# Editing a Helical Minibinder Against a Lokiarchaeota Roadblock Protein

A phenylalanine on a β-strand offers an aromatic surface at this site on a Roadblock/LAMTOR2 domain-containing protein from Candidatus Lokiarchaeota archaeon. Around it lie loops carrying methionines and asparagines, and farther along is a helix bearing both acidic and aliphatic side chains.

Target sequence: MSDIKAIIEELSIDALESNTKIAAVAVISDSGTIIHQSENFDLMNQGDIILNVFKGDTSFELNNFNYTVIESSSEAIIAKSDSGMGYIIITKFQGGLLVVYAMPGADPELVLSFLKKYSPKLDNEL

Starting binder, 84 residues: MSRAVRRAIELTERLARLPRIYAEDREEFDREVEELFKDIMEFIFEVKDNKNIKIRWYAFYLNYAAYKIKVAAKILDRIKEEEQ

Predicted structure:
């Protein structure tokens, strides 16, 4: 648990120097439990929504905003706000999911590439 | 001036005070950041259907700016620890 918090802190600090426009971060277990979330990213009782996106959902509502999945693989999801208010990008690691919100105008492929540096560090840390 | 613009200005002023609060009272910084995030998230919801898309964007940019200040505070915390 403490290792997860330290990894996310490093991710957040490194993101300040990146062009990712990451504005919130969360970690969700394979059971949908919220392991970590930034204070500005309230996912309480919505972990199953995120899990179901990896199980094939093509759209979802999170915190009263609608998102459409625009890219999907076994390891990663890119979802775009239907109202143009940013992206939800999700990467899988062994034990759970790393979830970020990126601002309008972000490059979601850049965000995903950035996250791939961190998601392996989370493997088996749950 | 619209109510949404007045709220945006008020939140921006609170955001601008955070660096001074950090320097003066580290525990108060954490409390004010927490309250500010709460109020910004309320503002995001309040303006989600506003006709002016720039106001809707601004609400999310306030959220982003507050997030960056909080993360930057972690960097300053580490520097201060290293100097001890």
């Amino acid at each position: 648990m403490s290792d997860i918090k330290a990894i996310i802190e490093e991710l957040s600090i490194d993101a300040l120097e990146s062009n990712t426009k990451i504005a919130a971060v969360a970690v969700i277990s394979d059971s949908g439990t919220i392991i970590h979330q930034s204070e500005n990213f309230d996912l309480m009782n919505q972990g199953d929504i995120i899990l179901n996106v990896f199980k094939g959902d093509t759209s979802f509502e999170l915190n009263n905003f609608n998102y459409t999945v625009i890219e999907s693989s076994s390891e990663a999801i890119i979802a775009k706000s239907d109202s143009g208010m940013g992206y939800i990008i999700i990467t899988k690691f062994q034990g759970g999911l790393l979830v970020v919100y990126a601002m309008p105008g972000a490059d979601p492929e850049l965000v995903l590439s950035f996250l791939k540096k961190y998601s392996p560090k989370l493997d088996n840390e749950l | 001036m619209s109510r949404a613009v007045r709220r945006a200005i008020e939140l921006t002023e609170r955001l601008a005070r955070l660096p001074r609060i950090y320097a003066e009272d580290r525990e108060e910084f954490d409390r004010e950041v927490e309250e500010l995030f709460k109020d910004i998230m309320e503002f995001i919801f309040e303006v989600k259907d506003n006709k002016n898309i720039k106001i809707r964007w601004y609400a999310f940019y306030l959220n982003y700016a507050a997030y960056k200040i909080k993360v930057a505070a972690k960097i300053l915390d580490r520097i201060k620890e290293e100097e001890q």

All structures and binding outcomes here were computed, and none was measured.

The binder faced the target with its second and third helices. Helix 2 lay along target E39, N40, N64 and F65, while helix 3 ran from target M85, past Y101, M103 and A23, to the target helix spanning E9 to L16. Each round edited the current lead, the best design up to that point, and was compared with it.

## Round 1: R56P

R56P was predicted to diminish binding sharply. The binder's arginine had only grazed target M85, but with proline there, the complex could not be modelled with confidence. Proline lacks a backbone amide hydrogen, so it probably disturbed helix 3, which carried much of the interface.

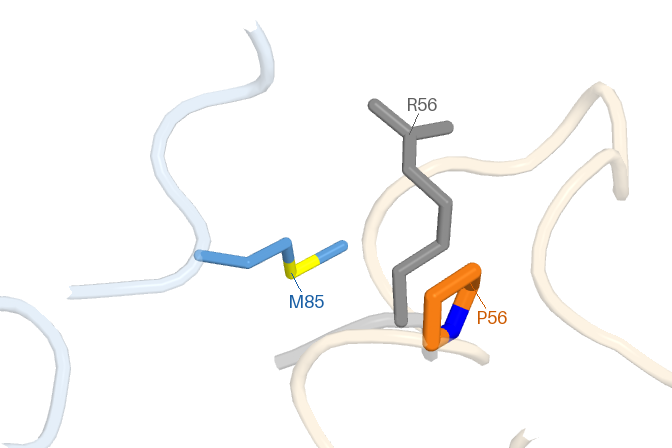
R56P near target M85, with the old side chain gray, the new one orange and target residues blue. The close-ups each come from a single predicted structure, whose polar contacts are dashed; the description keeps to bonds found in a majority of the models.

## Round 2: N63E

The N63E design ranked far worse. Binder N63 had rested against target N40, and the glutamate variant yielded no reliable binding arrangement. A longer, negatively charged side chain may have been hard to accommodate beside a loop that already held target E39 and D42.

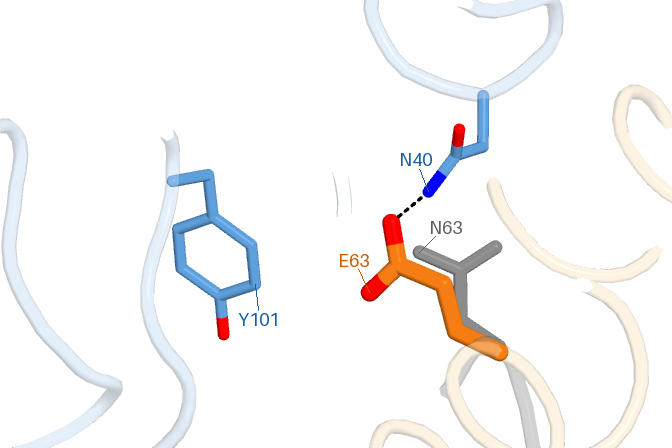
N63E with target N40 and Y101.

## Round 3: V33E and F45R

Together, V33E and F45R were expected to reduce affinity severely. Binder V33 had brushed target E39, and F45 had leaned on target N64; afterwards the binder's placement was uncertain. Repulsion from target E39 or a poor fit for arginine could have contributed, but the edits could not be judged separately.

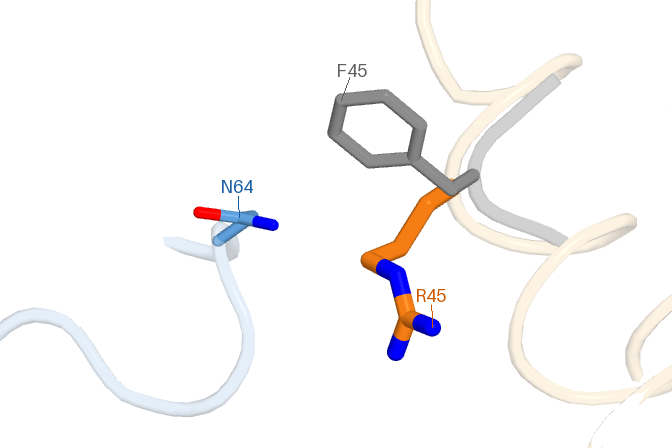
F45R beside target N64.

## Round 4: Y64F

Y64F ranked far worse, although it removed only a hydroxyl. The binder's tyrosine had touched target K21, A23 and M103. Phenylalanine no longer reached K21, and binder I53 also lost target M85. The polar tip may have helped seat helix 3, though the lost contacts seemed modest for so large a drop.

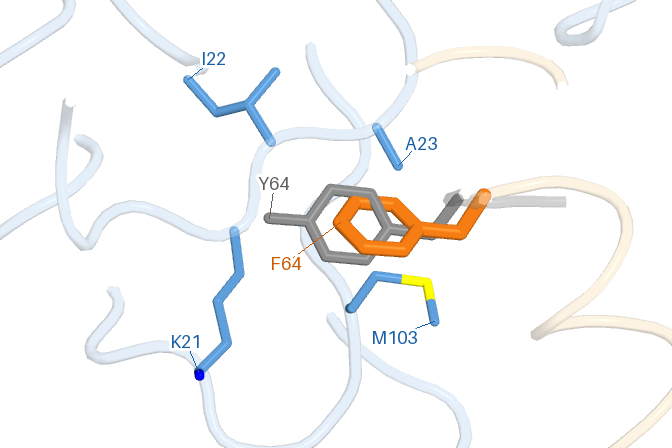
Y64F among target K21, I22, A23 and M103.

## Round 5: K74S

K74S was predicted to diminish binding. The binder's lysine had lain against target E9, whereas serine scarcely reached E9 or I13. This acidic part of the target helix apparently suited a long, positively charged partner.

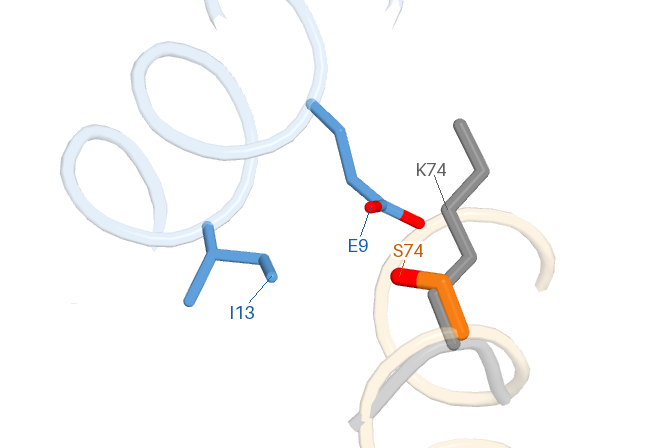
K74S opposite target E9 and I13.

## Round 6: K68Q

With K68Q, the design ranked worse. Both side chains touched target L16, so the contacts did not explain the decline. Lysine's longer hydrocarbon stem or its charge may have mattered. The starting design remained the current lead.

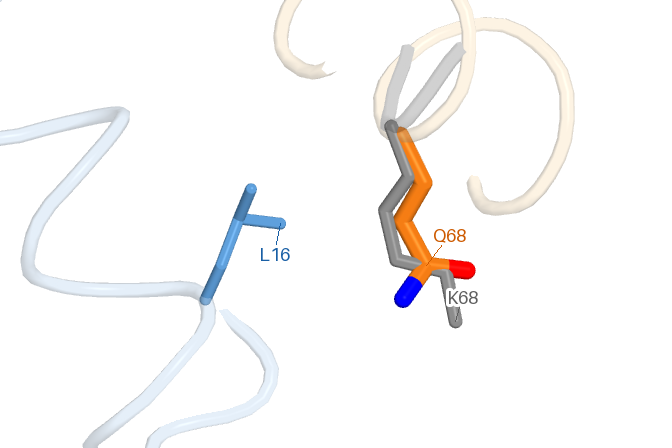
K68Q next to target L16.

## Round 7: V71I

V71I was expected to enhance affinity. Isoleucine met target S12, I13 and L16, just as valine had, and its extra carbon plausibly filled this largely nonpolar patch more fully. Elsewhere, binder N63 gained a hydrogen bond to the backbone of target N40, and binder K74 formed a salt bridge with target E9. This design became the current lead.

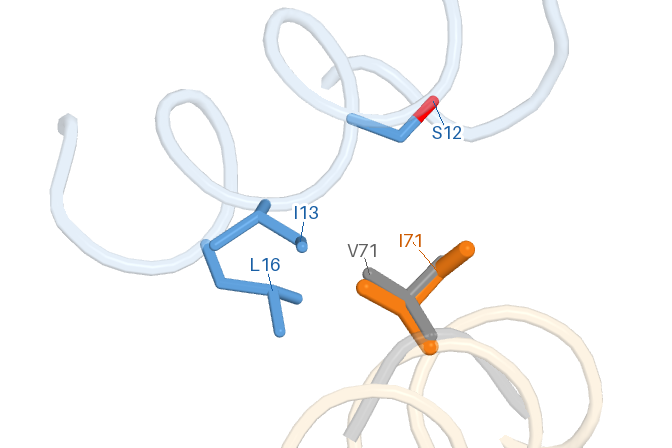
V71I against target S12, I13 and L16.

## Round 8: M41W and R56I

Combining M41W with R56I left the ranking about the same. Tryptophan extended the binder's reach from target N40 to F41, D42 and N63, and binder F45 also met target N63. Isoleucine touched target M85, as arginine did in the current lead. However, binder F60 lost target M103, and binder E34 approached the like charge of target E39. Gains and losses may have cancelled, and neither edit was kept.

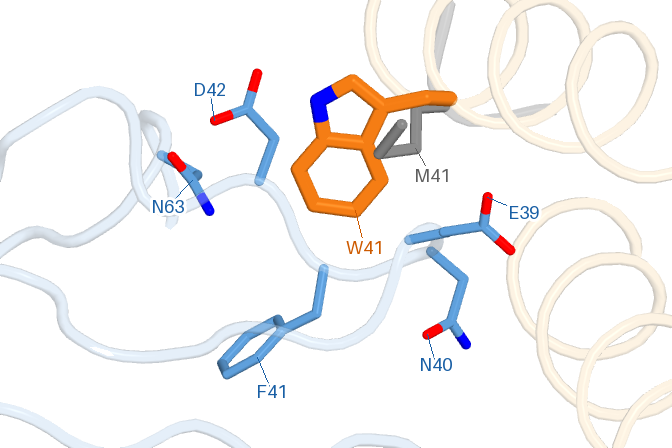
M41W beside target E39, N40, F41, D42 and N63.

## Round 9: R56L and I75V

The pair R56L and I75V was predicted to boost binding. Leucine retained target M85 and added F65, placing a nonpolar side chain against two hydrophobic partners. Valine preserved the contact with target I13. Binder E34 again came near target E39, without erasing the gain. The leucine contact was a plausible explanation, but neither edit was tested alone, and both entered the current lead.

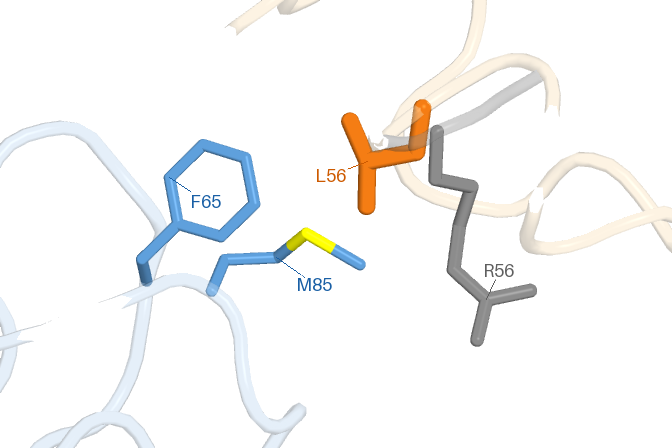
R56L with target F65 and M85.

## Round 10: K68Y

A large drop in predicted binding followed K68Y. Tyrosine kept target L16, reached M103 and hydrogen-bonded to the backbone of target I22. Binder Y64 also gained a hydrogen bond to target Y101. Farther away, binder F45 shifted from target N64 to N63, binder M41 lost target N40, and binder I53 lost target M85. The ring may have won local contacts by displacing the rest of the binder.

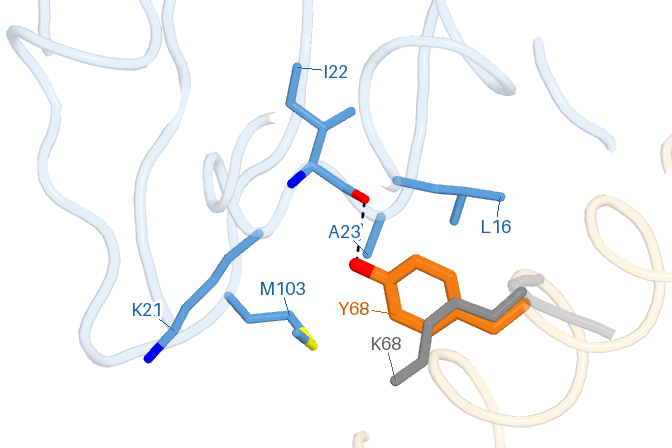
K68Y among target L16, K21, I22, A23 and M103.

## Round 11: K70H

K70H ranked worse. The binder's lysine had formed a salt bridge with target E39, which the shorter, mostly neutral histidine hardly reached. Binder M41 and F45 also lost target N40 and N64, respectively, suggesting that the charge pair helped hold the neighboring helix in place.

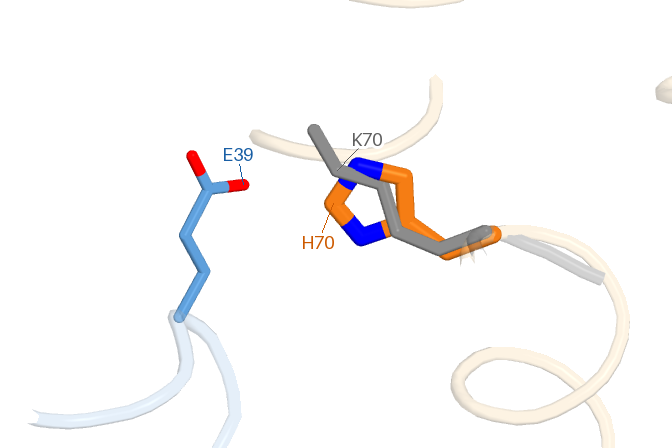
K70H facing target E39.

## Round 12: I71L

Expected affinity was essentially unchanged by I71L. Leucine kept target S12 and L16 but lost I13, while binder E34 moved away from target E39. The patch seemed to accept either isomer, and isoleucine stayed.

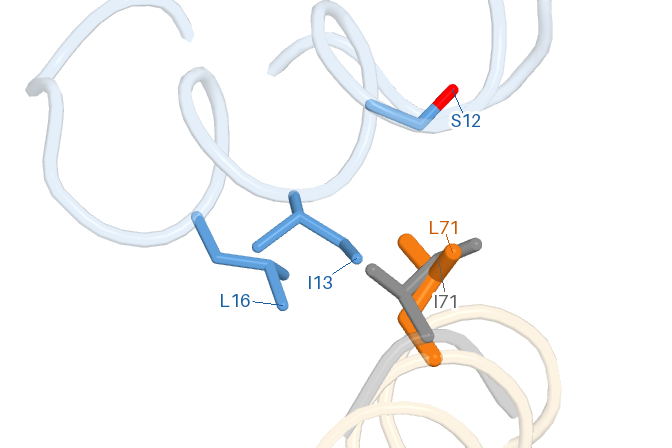
I71L against target S12, I13 and L16.

## Round 13: V33T and I44F

The design carrying V33T and I44F ranked far worse. Threonine, like valine, only skimmed target E39. Binder I44 had sat firmly against target F65, but phenylalanine made only glancing contact. Target N40 lost both its contact with binder M41 and its hydrogen bond with binder N63. The ring may have fitted poorly, although the threonine could have shared responsibility.

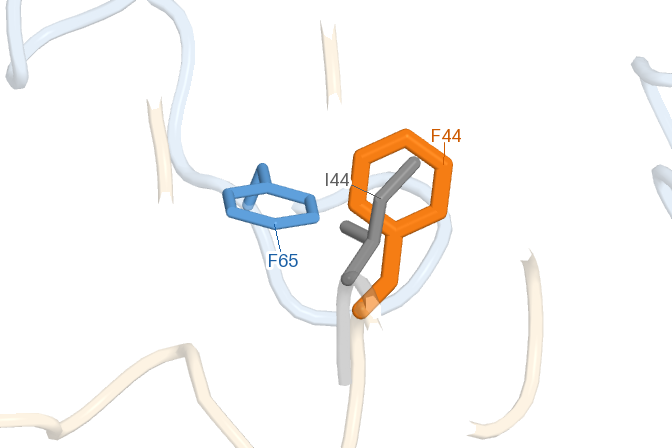
I44F near target F65.

## Round 14: L56Y

L56Y was expected to reduce affinity greatly. Tyrosine still touched target F65 and M85, but binder K48 lost target N64, binder I53 lost target M85, and the hydrogen bond from binder N63 to target N40 disappeared. A space that accepted leucine may have been too tight for a rigid ring.

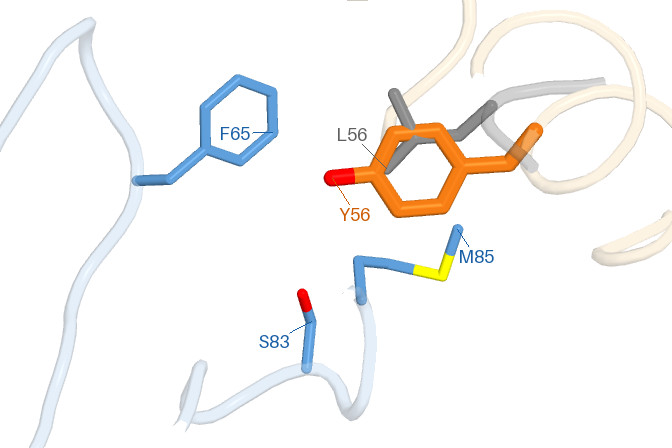
L56Y with target F65, S83 and M85.

## Round 15: F60Y

Predicted binding diminished with F60Y. The binder's phenylalanine had nestled among target F65, M85 and Y101, and tyrosine lost F65. The added hydroxyl probably suited this hydrophobic cluster poorly and shifted the ring.

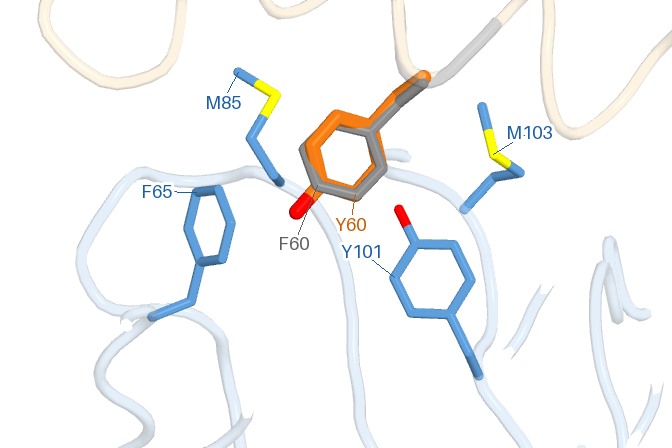
F60Y among target F65, M85, Y101 and M103.

## Round 16: F45Q

F45Q ranked better. Phenylalanine had simply rested against target N64, whereas glutamine hydrogen-bonded to that residue and to the backbone of target N63. A neutral amide, able to donate and accept hydrogen bonds, appeared to match this polar loop. The earlier arginine had differed in charge and length, and had come with a second edit. Q45 joined the current lead.

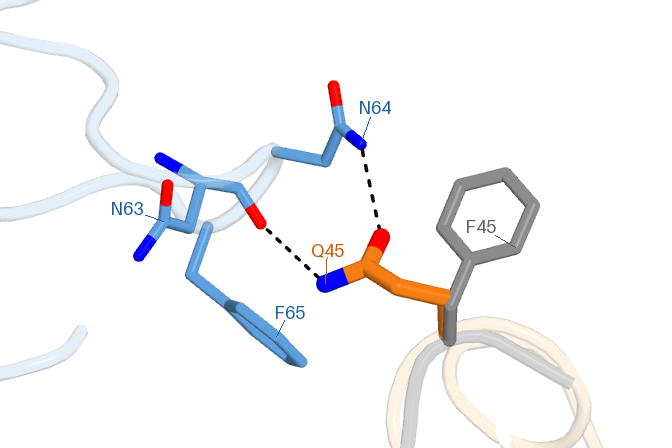
F45Q beside target N63, N64 and F65.

## Round 17: Y67F

Y67F made no appreciable difference to the ranking. Phenylalanine kept target A23, S38 and N40 but gave up A24 and the hydrogen bond to target S12, while binder F60 regained target M103. The ring seemed to matter more than its hydroxyl, and the edit was not adopted.

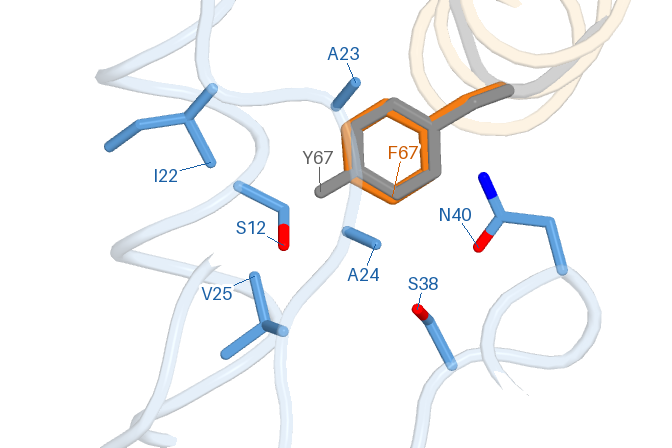
Y67F among target S12, I22, A23, A24, V25, S38 and N40.

## The resulting design

The best design came from round 16 and carried F45Q, R56L, V71I and I75V. It ranked far better than the start, and its interface was predicted with confidence.

Final binder: MSRAVRRAIELTERLARLPRIYAEDREEFDREVEELFKDIMEFIQEVKDNKNIKILWYAFYLNYAAYKIKIAAKVLDRIKEEEQ

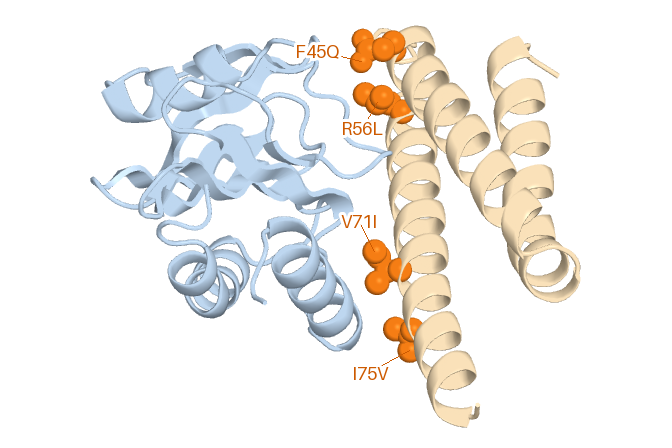
The final complex, with the target pale blue, the binder pale orange and the side chains that differ from the start as orange spheres.

## What this target wants from a binder

The predictions favored close-fitting nonpolar side chains around target F65 and M85: binder F60, with I44 and L56 supported only by paired edits and by the decline with L56Y. The patch at target S12, I13 and L16 preferred isoleucine at binder position 71, with leucine about equal. Along the middle of helix 3, binder position 64 favored tyrosine, while position 67 accepted tyrosine or phenylalanine.

At the polar loops, the models favored neutral amides, with binder Q45 facing target N63 and N64, and binder N63 facing target N40. Long basic side chains suited the acidic residues, pairing binder K70 with target E39 and binder K74 with target E9. Binder R78 bridged to target E9 and E10 but was never varied. Lysine also outranked both alternatives at binder position 68.

The predictions argued against proline within helix 3, glutamate at binder position 63, a hydroxyl on the ring at 60, and shortening the lysines at 70 and 74. They also disfavored tyrosine at 56 or 68, where local contacts were kept or gained while others across the interface were lost.